# Shaping a nanobody against a PRC-barrel protein

The starting design is a nanobody (VHH) that sits against the strands and loops of a PRC-barrel domain-containing protein from Bacillales, mainly through its third binding loop, CDR3.

Target sequence: MRLSELSGKEIIGLDTGERMGVIGDSDLIIDPQNGTIESILLSGGGFLGLGKKREDIVIPWSSIIKIGPDMIIIQLKPLENQTAQK

Starting binder: EVQLVESGGGLVQPGGSLTLSCAASGSGASGYPKAWYRQAPGKKRELVAEITSYGDTDYMDSVKGRFTISRDNAKNSVYLQMNSLRAEDTAVYYCAAISRLGGYIVDQHWGQGTLVTVSS

Structure prediction before any mutation:
């Protein structure tokens, strides 16, 4: 699979089934010591759906549940539940 | 793994200034938006300022005009310049790298915090 094939896929939240937007251009964050993929980087121009400012989105590879033909399923954590952690 | 280490906290008089630094390390640290949060005793942690990888900034209302967030990507560092400090600015200040998608967190990394005390 080539990285450019992520373009056009829709991101779906695992727990909610929520459609989070469509991938445009993407980049990889790689551990240079062992060549493993750590994360997908979406630039503000690389993701449609959130609005007015360009913003980078880093998606850890470990949060990706499945890459399908039309969608990527990822695991999300709600913002409001952070205060109960740790 | 992204790691964040804050420094620059201390005791300062009201009206004074202090610069906080956050050194980021690990693969891809420069690709995260960065933020400063603070938590005063008995209060919820609150966002103070944030900066994107493109240099766009945003601030909570009570610090606008007094605080400035900046980043130096060559040093993997983020700074918070705090001027005209007030007693209500007393808190532990945390550097954070948080990636969001919609109203959800996809990834987060936090420093251990640095204490700022504004007192006569």
């Amino acid at each position: 699979m080539r990285l450019s094939e992520l373009s056009g896929k829709e991101i779906i939240g695992l727990d909610t089934g929520e459609r989070m937007g469509v991938i445009g251009d993407s980049d990889l964050i790689i551990d240079p010591q062992n060549g493993t993929i750590e994360s997908i980087l979406l630039s503000g121009g690389g993701f449609l759906g959130l609005g007015k400012k360009r913003e980078d989105i880093v998606i850890p590879w470990s949060s990706i549940i499945k890459i399908g033909p039309d969608m990527i399923i990822i695991q999300l954590k709600p913002l409001e539940n952070q205060t109960a952690q740790k | 793994e992204v790691q964040l280490v804050e420094s620059g906290g201390g005791l300062v008089q009201p009206g004074g200034s202090l610069t906080l630094s956050c050194a980021a390390s690990g693969s891809g640290a420069s690709g995260y938006p960065k933020a400063w949060y603070r938590q005063a005793p008995g209060k919820k942690r609150e966002l103070v300022a944030e900066i994107t990888s493109y240099g766009d900034t945003d601030y909570m209302d009570s610090v606008k005009g007094r605080f400035t967030i900046s980043r130096d990507n060559a040093k993997n560092s983020v700074y918070l310049q705090m001027n005209s400090l007030r007693a209500e600015d007393t808190a532990v200040y945390y550097c954070a790298a948080i990636s969001r998608l919609g109203g959800y967190i996809v990834d987060q990394h936090w420093g251990q915090g640095t204490l700022v005390t504004v007192s006569s």

Residues are numbered sequentially along each chain, not by an antibody scheme. All structures and outcomes here are computational predictions about the interface, not measurements.

In the binder's CDR3, Ser99 hydrogen-bonds to the backbone of target Val58, Leu101 and Tyr104 meet target Met20, and Ile105 pairs its backbone with that of target Lys77. Tyr32 in CDR1 also rests on target Val58, while Tyr54 in CDR2 lies along target Arg54, Glu55 and Asp56. Each step mutates the baseline, the best binder so far, and is compared with it.

## Serine 99 to proline

What does proline do at this CDR3 position?

It ranks worse. Serine lies against target Val58 and hydrogen-bonds to its backbone, whereas proline only grazes it. Proline has neither a hydroxyl nor a backbone NH to donate, so the missing bond is a likely cause.

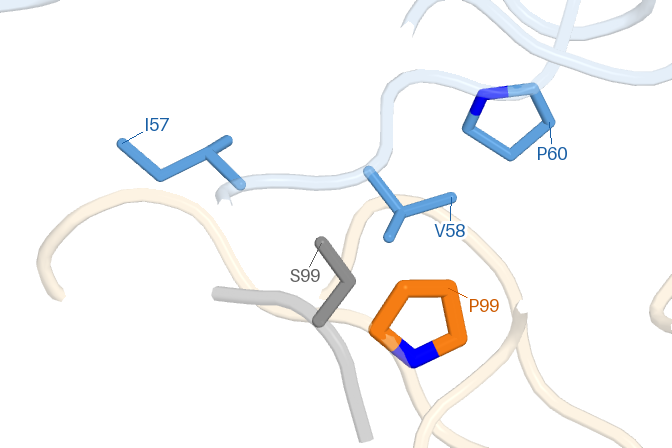
Serine 99 to proline near target Ile57, Val58 and Pro60, with the old side chain gray, the new one orange and target residues blue. Here and below, any dashes link polar atoms that lie close in one sampled model; the text follows the consensus of the predictions, so the two can differ.

## Tyrosine 54 to arginine, leucine 101 to glycine, glycine 102 to tyrosine, tyrosine 104 to phenylalanine

How does the binder fare when CDR2 and CDR3 change together?

Predicted binding is reduced, and the binder cannot be placed reliably. Glycine removes the side chain that covered target Ile11, Met20 and Phe47, and phenylalanine lacks a hydroxyl for target Glu18. Either loss could matter, but no mutation is isolated.

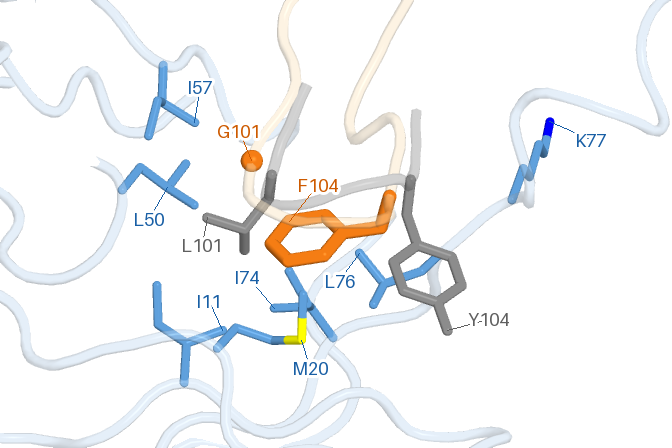
Tyrosine 104 to phenylalanine and leucine 101 to glycine, laid onto the earlier pose near target Ile11, Met20 and Leu76.

## Proline 33 to glutamate, isoleucine 105 to histidine

Do more polar side chains suit CDR1 and CDR3?

The design ranks about the same. His105 keeps the backbone bond to target Lys77 and the contact with Leu79, though not Gln82. Binder Glu33 comes near the like-charged target Glu55, a cost perhaps offset by a new bond from binder Ser27 to the backbone of target Ile30.

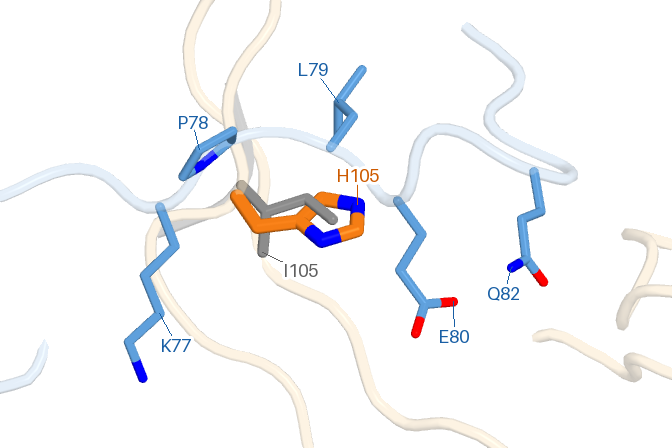
Isoleucine 105 to histidine beside target Lys77, Leu79 and Gln82.

## Valine 106 to alanine

What follows from trimming this CDR3 side chain?

Predicted binding is essentially unchanged. Valine rests on target Leu76, which alanine hardly reaches. Meanwhile binder Ser27 bonds to the backbone of target Ile30 and binder Leu101 meets target Ile57, so the loss seems minor or compensated.

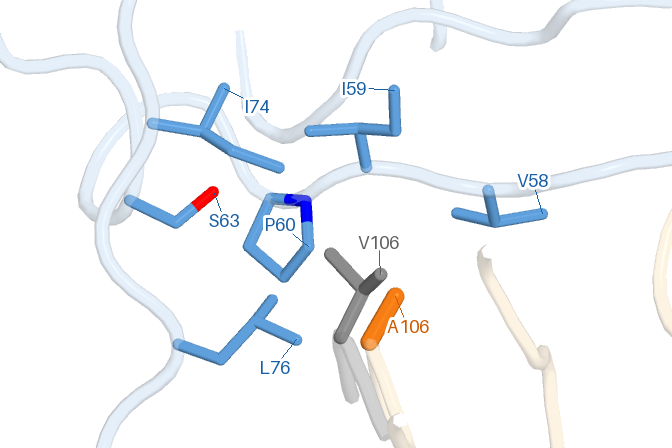
Valine 106 to alanine among target Val58, Pro60 and Leu76.

## Serine 53 to aspartate

How is a negative charge received in CDR2?

The ranking hardly moves. Serine only brushes target Asp56, and aspartate puts a like charge beside it. Water may screen the repulsion, or new packing of binder Tyr104 against target Glu18 may balance it.

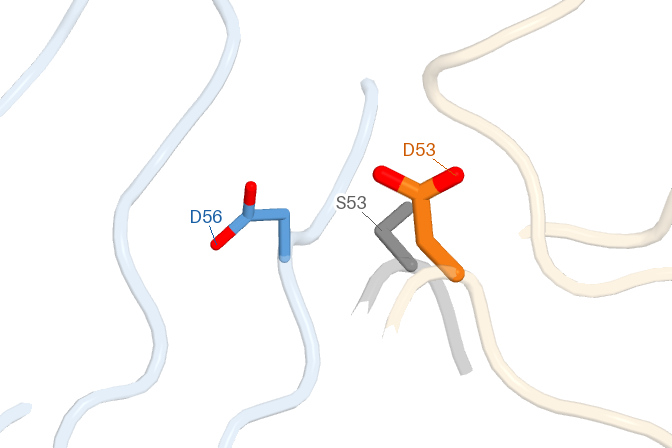
Serine 53 to aspartate next to target Asp56.

## Threonine 52 to leucine, tyrosine 104 to leucine

What happens with a new leucine in both CDR2 and CDR3?

This design is predicted to bind worse. Leu104 still touches target Met20 and Leu76 but gives up Lys77, Pro78 and the hydrogen bond to Glu18. Binder Leu52 gains contact with target Asp56 as binder Tyr54 loses its hold there, suggesting crowding. Either site could be responsible.

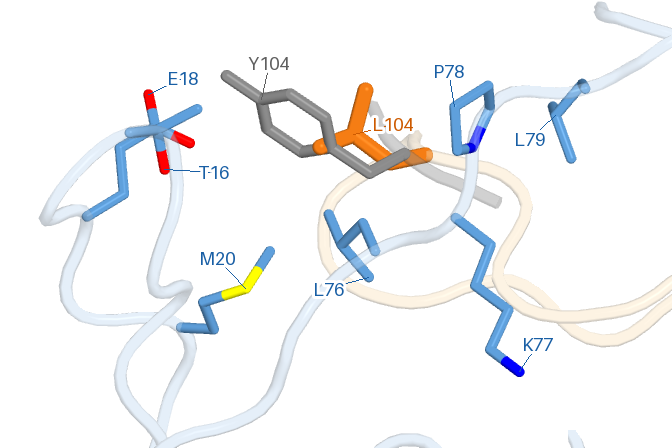
Tyrosine 104 to leucine near target Glu18, Met20 and Leu76.

## Tyrosine 32 to methionine, tyrosine 54 to asparagine, arginine 100 to phenylalanine, glycine 102 to tryptophan

What if CDR1 and CDR2 lose aromatic rings while CDR3 gains them?

The result ranks far worse, with no dependable model of the complex. The replaced Tyr32, Tyr54 and Arg100 have target partners in the baseline that include Val58, Asp56 and Leu79, respectively. Disturbing all three loops may be too much, but the cause is unresolved.

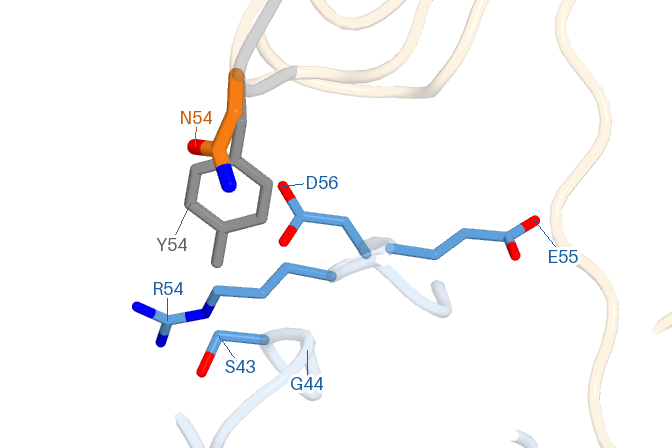
Tyrosine 54 to asparagine, laid onto the earlier pose near target Gly44, Glu55 and Asp56.

## Tyrosine 54 to phenylalanine

Does the hydroxyl on this CDR2 ring matter?

Predicted binding stays about level without it. Hydrogen bonds to target Gly44 and Asp56 disappear, but the ring lies against both, and the backbone of binder Ser53 now bonds to target Asp56. Packing and help from a neighbor appear to suffice.

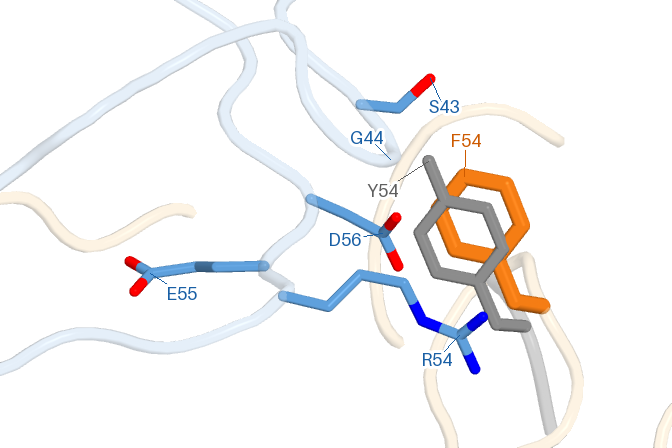
Tyrosine 54 to phenylalanine beside target Ser43, Gly44, Arg54 and Asp56.

## Tyrosine 104 to aspartate

How does a short acid compare with this CDR3 ring?

It ranks about the same. Aspartate keeps contact with target Met20 and Leu76, but faces the like charge of Glu18 where tyrosine made a hydrogen bond. New bonds from binder Gln108 to the backbone of target Pro78 and Glu80 may compensate.

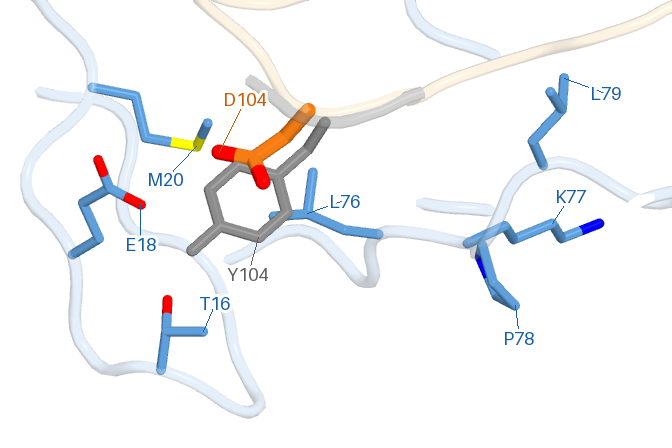
Tyrosine 104 to aspartate near target Glu18, Met20 and Leu76.

## Threonine 57 to alanine, isoleucine 105 to arginine

What comes of a smaller CDR2 residue and an added CDR3 charge?

There is little change in predicted binding. Binder position 57 has no lasting target contact either way. Arg105 leaves target Leu79 and Gln82 to lie against the positive Lys77, yet keeps their backbone bond. As with histidine, the side chain's identity seems secondary here.

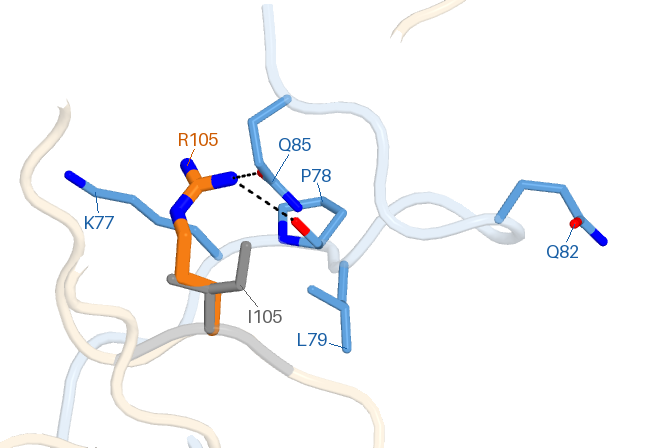
Isoleucine 105 to arginine beside target Lys77, Leu79 and Gln82.

## Glycine 103 to tyrosine, glutamine 108 to histidine

What do rings do at these lightly engaged CDR3 positions?

The pair ranks worse. Tyr103 gains a backbone bond with target Leu79, which glycine merely skims, and His108 stays as loosely engaged as glutamine, now near target Lys77 and Lys86. These contacts do not explain the decline.

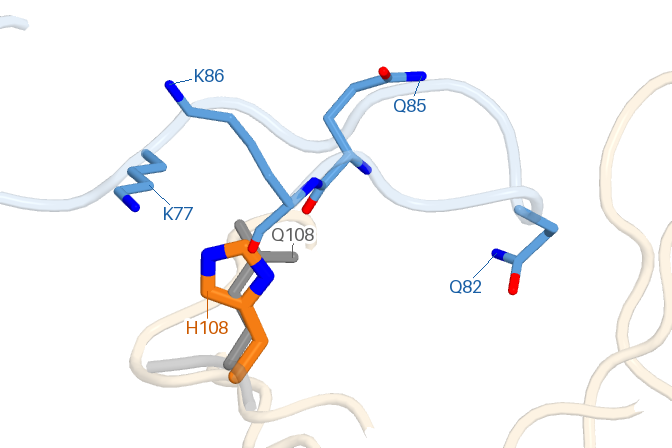
Glutamine 108 to histidine near target Lys77, Gln82 and Lys86.

## Serine 53 to asparagine, threonine 57 to alanine, isoleucine 98 to glycine, serine 99 to proline

How does proline 99 fare alongside a glycine and changes in CDR2?

Predicted binding is greatly reduced, and no trustworthy pose emerges. Proline presumably forfeits the bond to target Val58 again. Binder Ile98 has no stable target contact, but may support the shape of CDR3 in a way glycine cannot. Their shares cannot be separated from the CDR2 mutations.

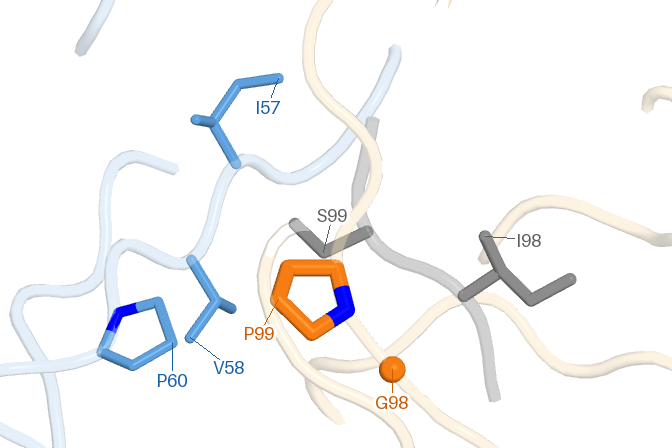
Serine 99 to proline and isoleucine 98 to glycine near target Ile57, Val58 and Pro60.

## Tyrosine 54 to histidine, serine 99 to isoleucine

What if both of these hydrogen-bonding residues are exchanged?

The binder ranks far worse, and its placement becomes uncertain. Branched isoleucine may not fit where serine bonds to target Val58, and histidine may not reproduce tyrosine's contacts with target Gly44 and Asp56. Neither mutation is tested alone, and the starting design remains the baseline.

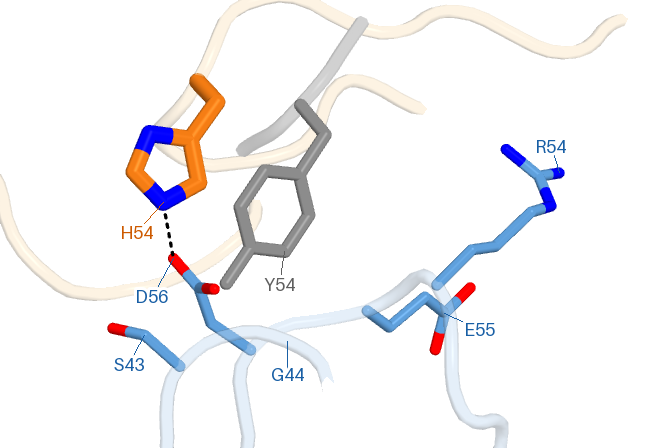
Tyrosine 54 to histidine beside target Gly44, Glu55 and Asp56.

## Glycine 28 to alanine

Does a single methyl group in CDR1 make a difference?

Yes, predicted binding is improved, and this becomes the baseline. Alanine settles against target Ile29, which glycine scarcely reaches, plausibly adding hydrophobic contact. Wider shifts may contribute too: binder Pro33 meets target Leu48, and framework Leu47 meets target Gly49 and Leu50. Binder Tyr54 releases target Arg54 and Glu55, and binder Leu101 leaves target Phe47.

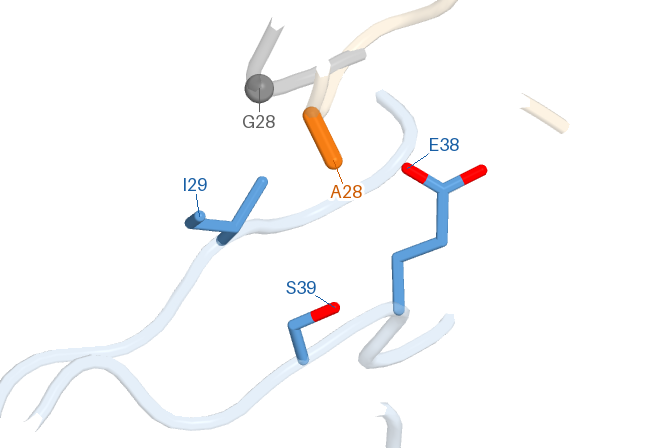
Glycine 28 to alanine near target Ile29, Glu38 and Ser39.

## Glycine 31 to phenylalanine, lysine 34 to methionine, leucine 101 to phenylalanine, glutamine 108 to tyrosine

How do added aromatics and a methionine affect CDR1 and CDR3?

The design ranks better, and all four mutations join the baseline. Phe31 reaches target Ile29 and Leu41, where glycine offered little. Phe101 keeps target Ile11 and Met20 and adds Gly21, Leu42 and Ile57. Unlike the nearly detached glutamine, Tyr108 lies along target Lys77 to Leu79, hydrogen-bonding to Lys77 and the Pro78 backbone. Binder Met34, like lysine, makes no steady contact.

Broad rings suit these largely nonpolar surfaces, which may outweigh losses such as the backbone bond from binder Ile105 to target Lys77. The credit belongs to the set.

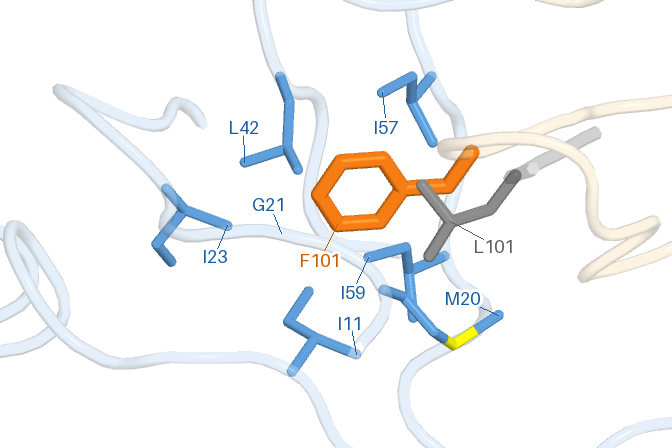
Leucine 101 to phenylalanine among target Ile11, Met20, Gly21, Leu42 and Ile57.

## Serine 30 to arginine, tyrosine 54 to arginine

What does positive charge do in CDR1 and CDR2?

This pair is predicted to bind better and is carried forward. Where tyrosine touched and hydrogen-bonded to target Asp56, binder Arg54 forms a salt bridge, and it also bonds to the backbone of the target's own Arg54. Binder position 30 has no steady contact before or after.

Charge pairing is the likelier explanation, though the mutations are not separated. The same arginine at 54 appears in an earlier combination that ranks worse, so context seems to matter.

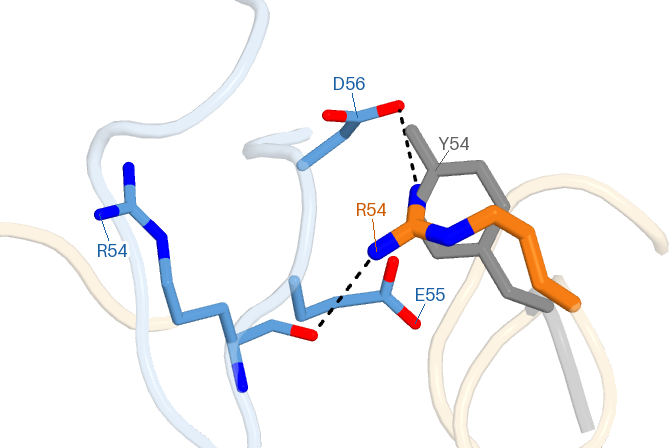
Tyrosine 54 to arginine beside target Arg54, Glu55 and Asp56.

## The resulting design

The best design ranks far better than the start. It carries glycine 28 to alanine, serine 30 to arginine, glycine 31 to phenylalanine, lysine 34 to methionine, tyrosine 54 to arginine, leucine 101 to phenylalanine and glutamine 108 to tyrosine.

Final binder: EVQLVESGGGLVQPGGSLTLSCAASGSAARFYPMAWYRQAPGKKRELVAEITSRGDTDYMDSVKGRFTISRDNAKNSVYLQMNSLRAEDTAVYYCAAISRFGGYIVDYHWGQGTLVTVSS

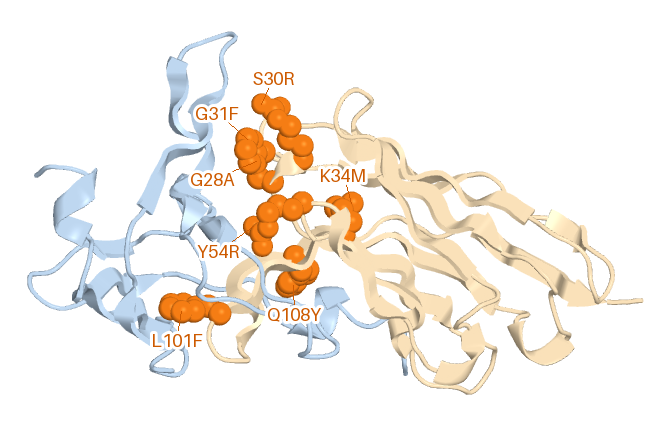
The whole final complex, with the target pale blue, the binder pale orange and side chains that differ from the start as orange spheres.

## What does this target want from a binder?

The predictions favor covering the target's hydrophobic patches: binder Ala28 and Phe31 around target Ile29, and binder Phe101 over target Ile11, Met20 and Ile57. They also favor well-placed polar groups: a small hydrogen-bonding serine at 99 for the backbone of target Val58, arginine at 54 for target Asp56, and tyrosine at 108 along target Lys77 and Pro78. Among the retained mutations, only alanine 28 is shown to help by itself.

Binder positions 53, 105 and 106 appear tolerant, and acids placed near the target's acids bring no predicted gain. The predictions argue against proline at 99 and, less directly, against a branched residue there, glycine at 98 or 101, or replacing established contacts in all three loops at once.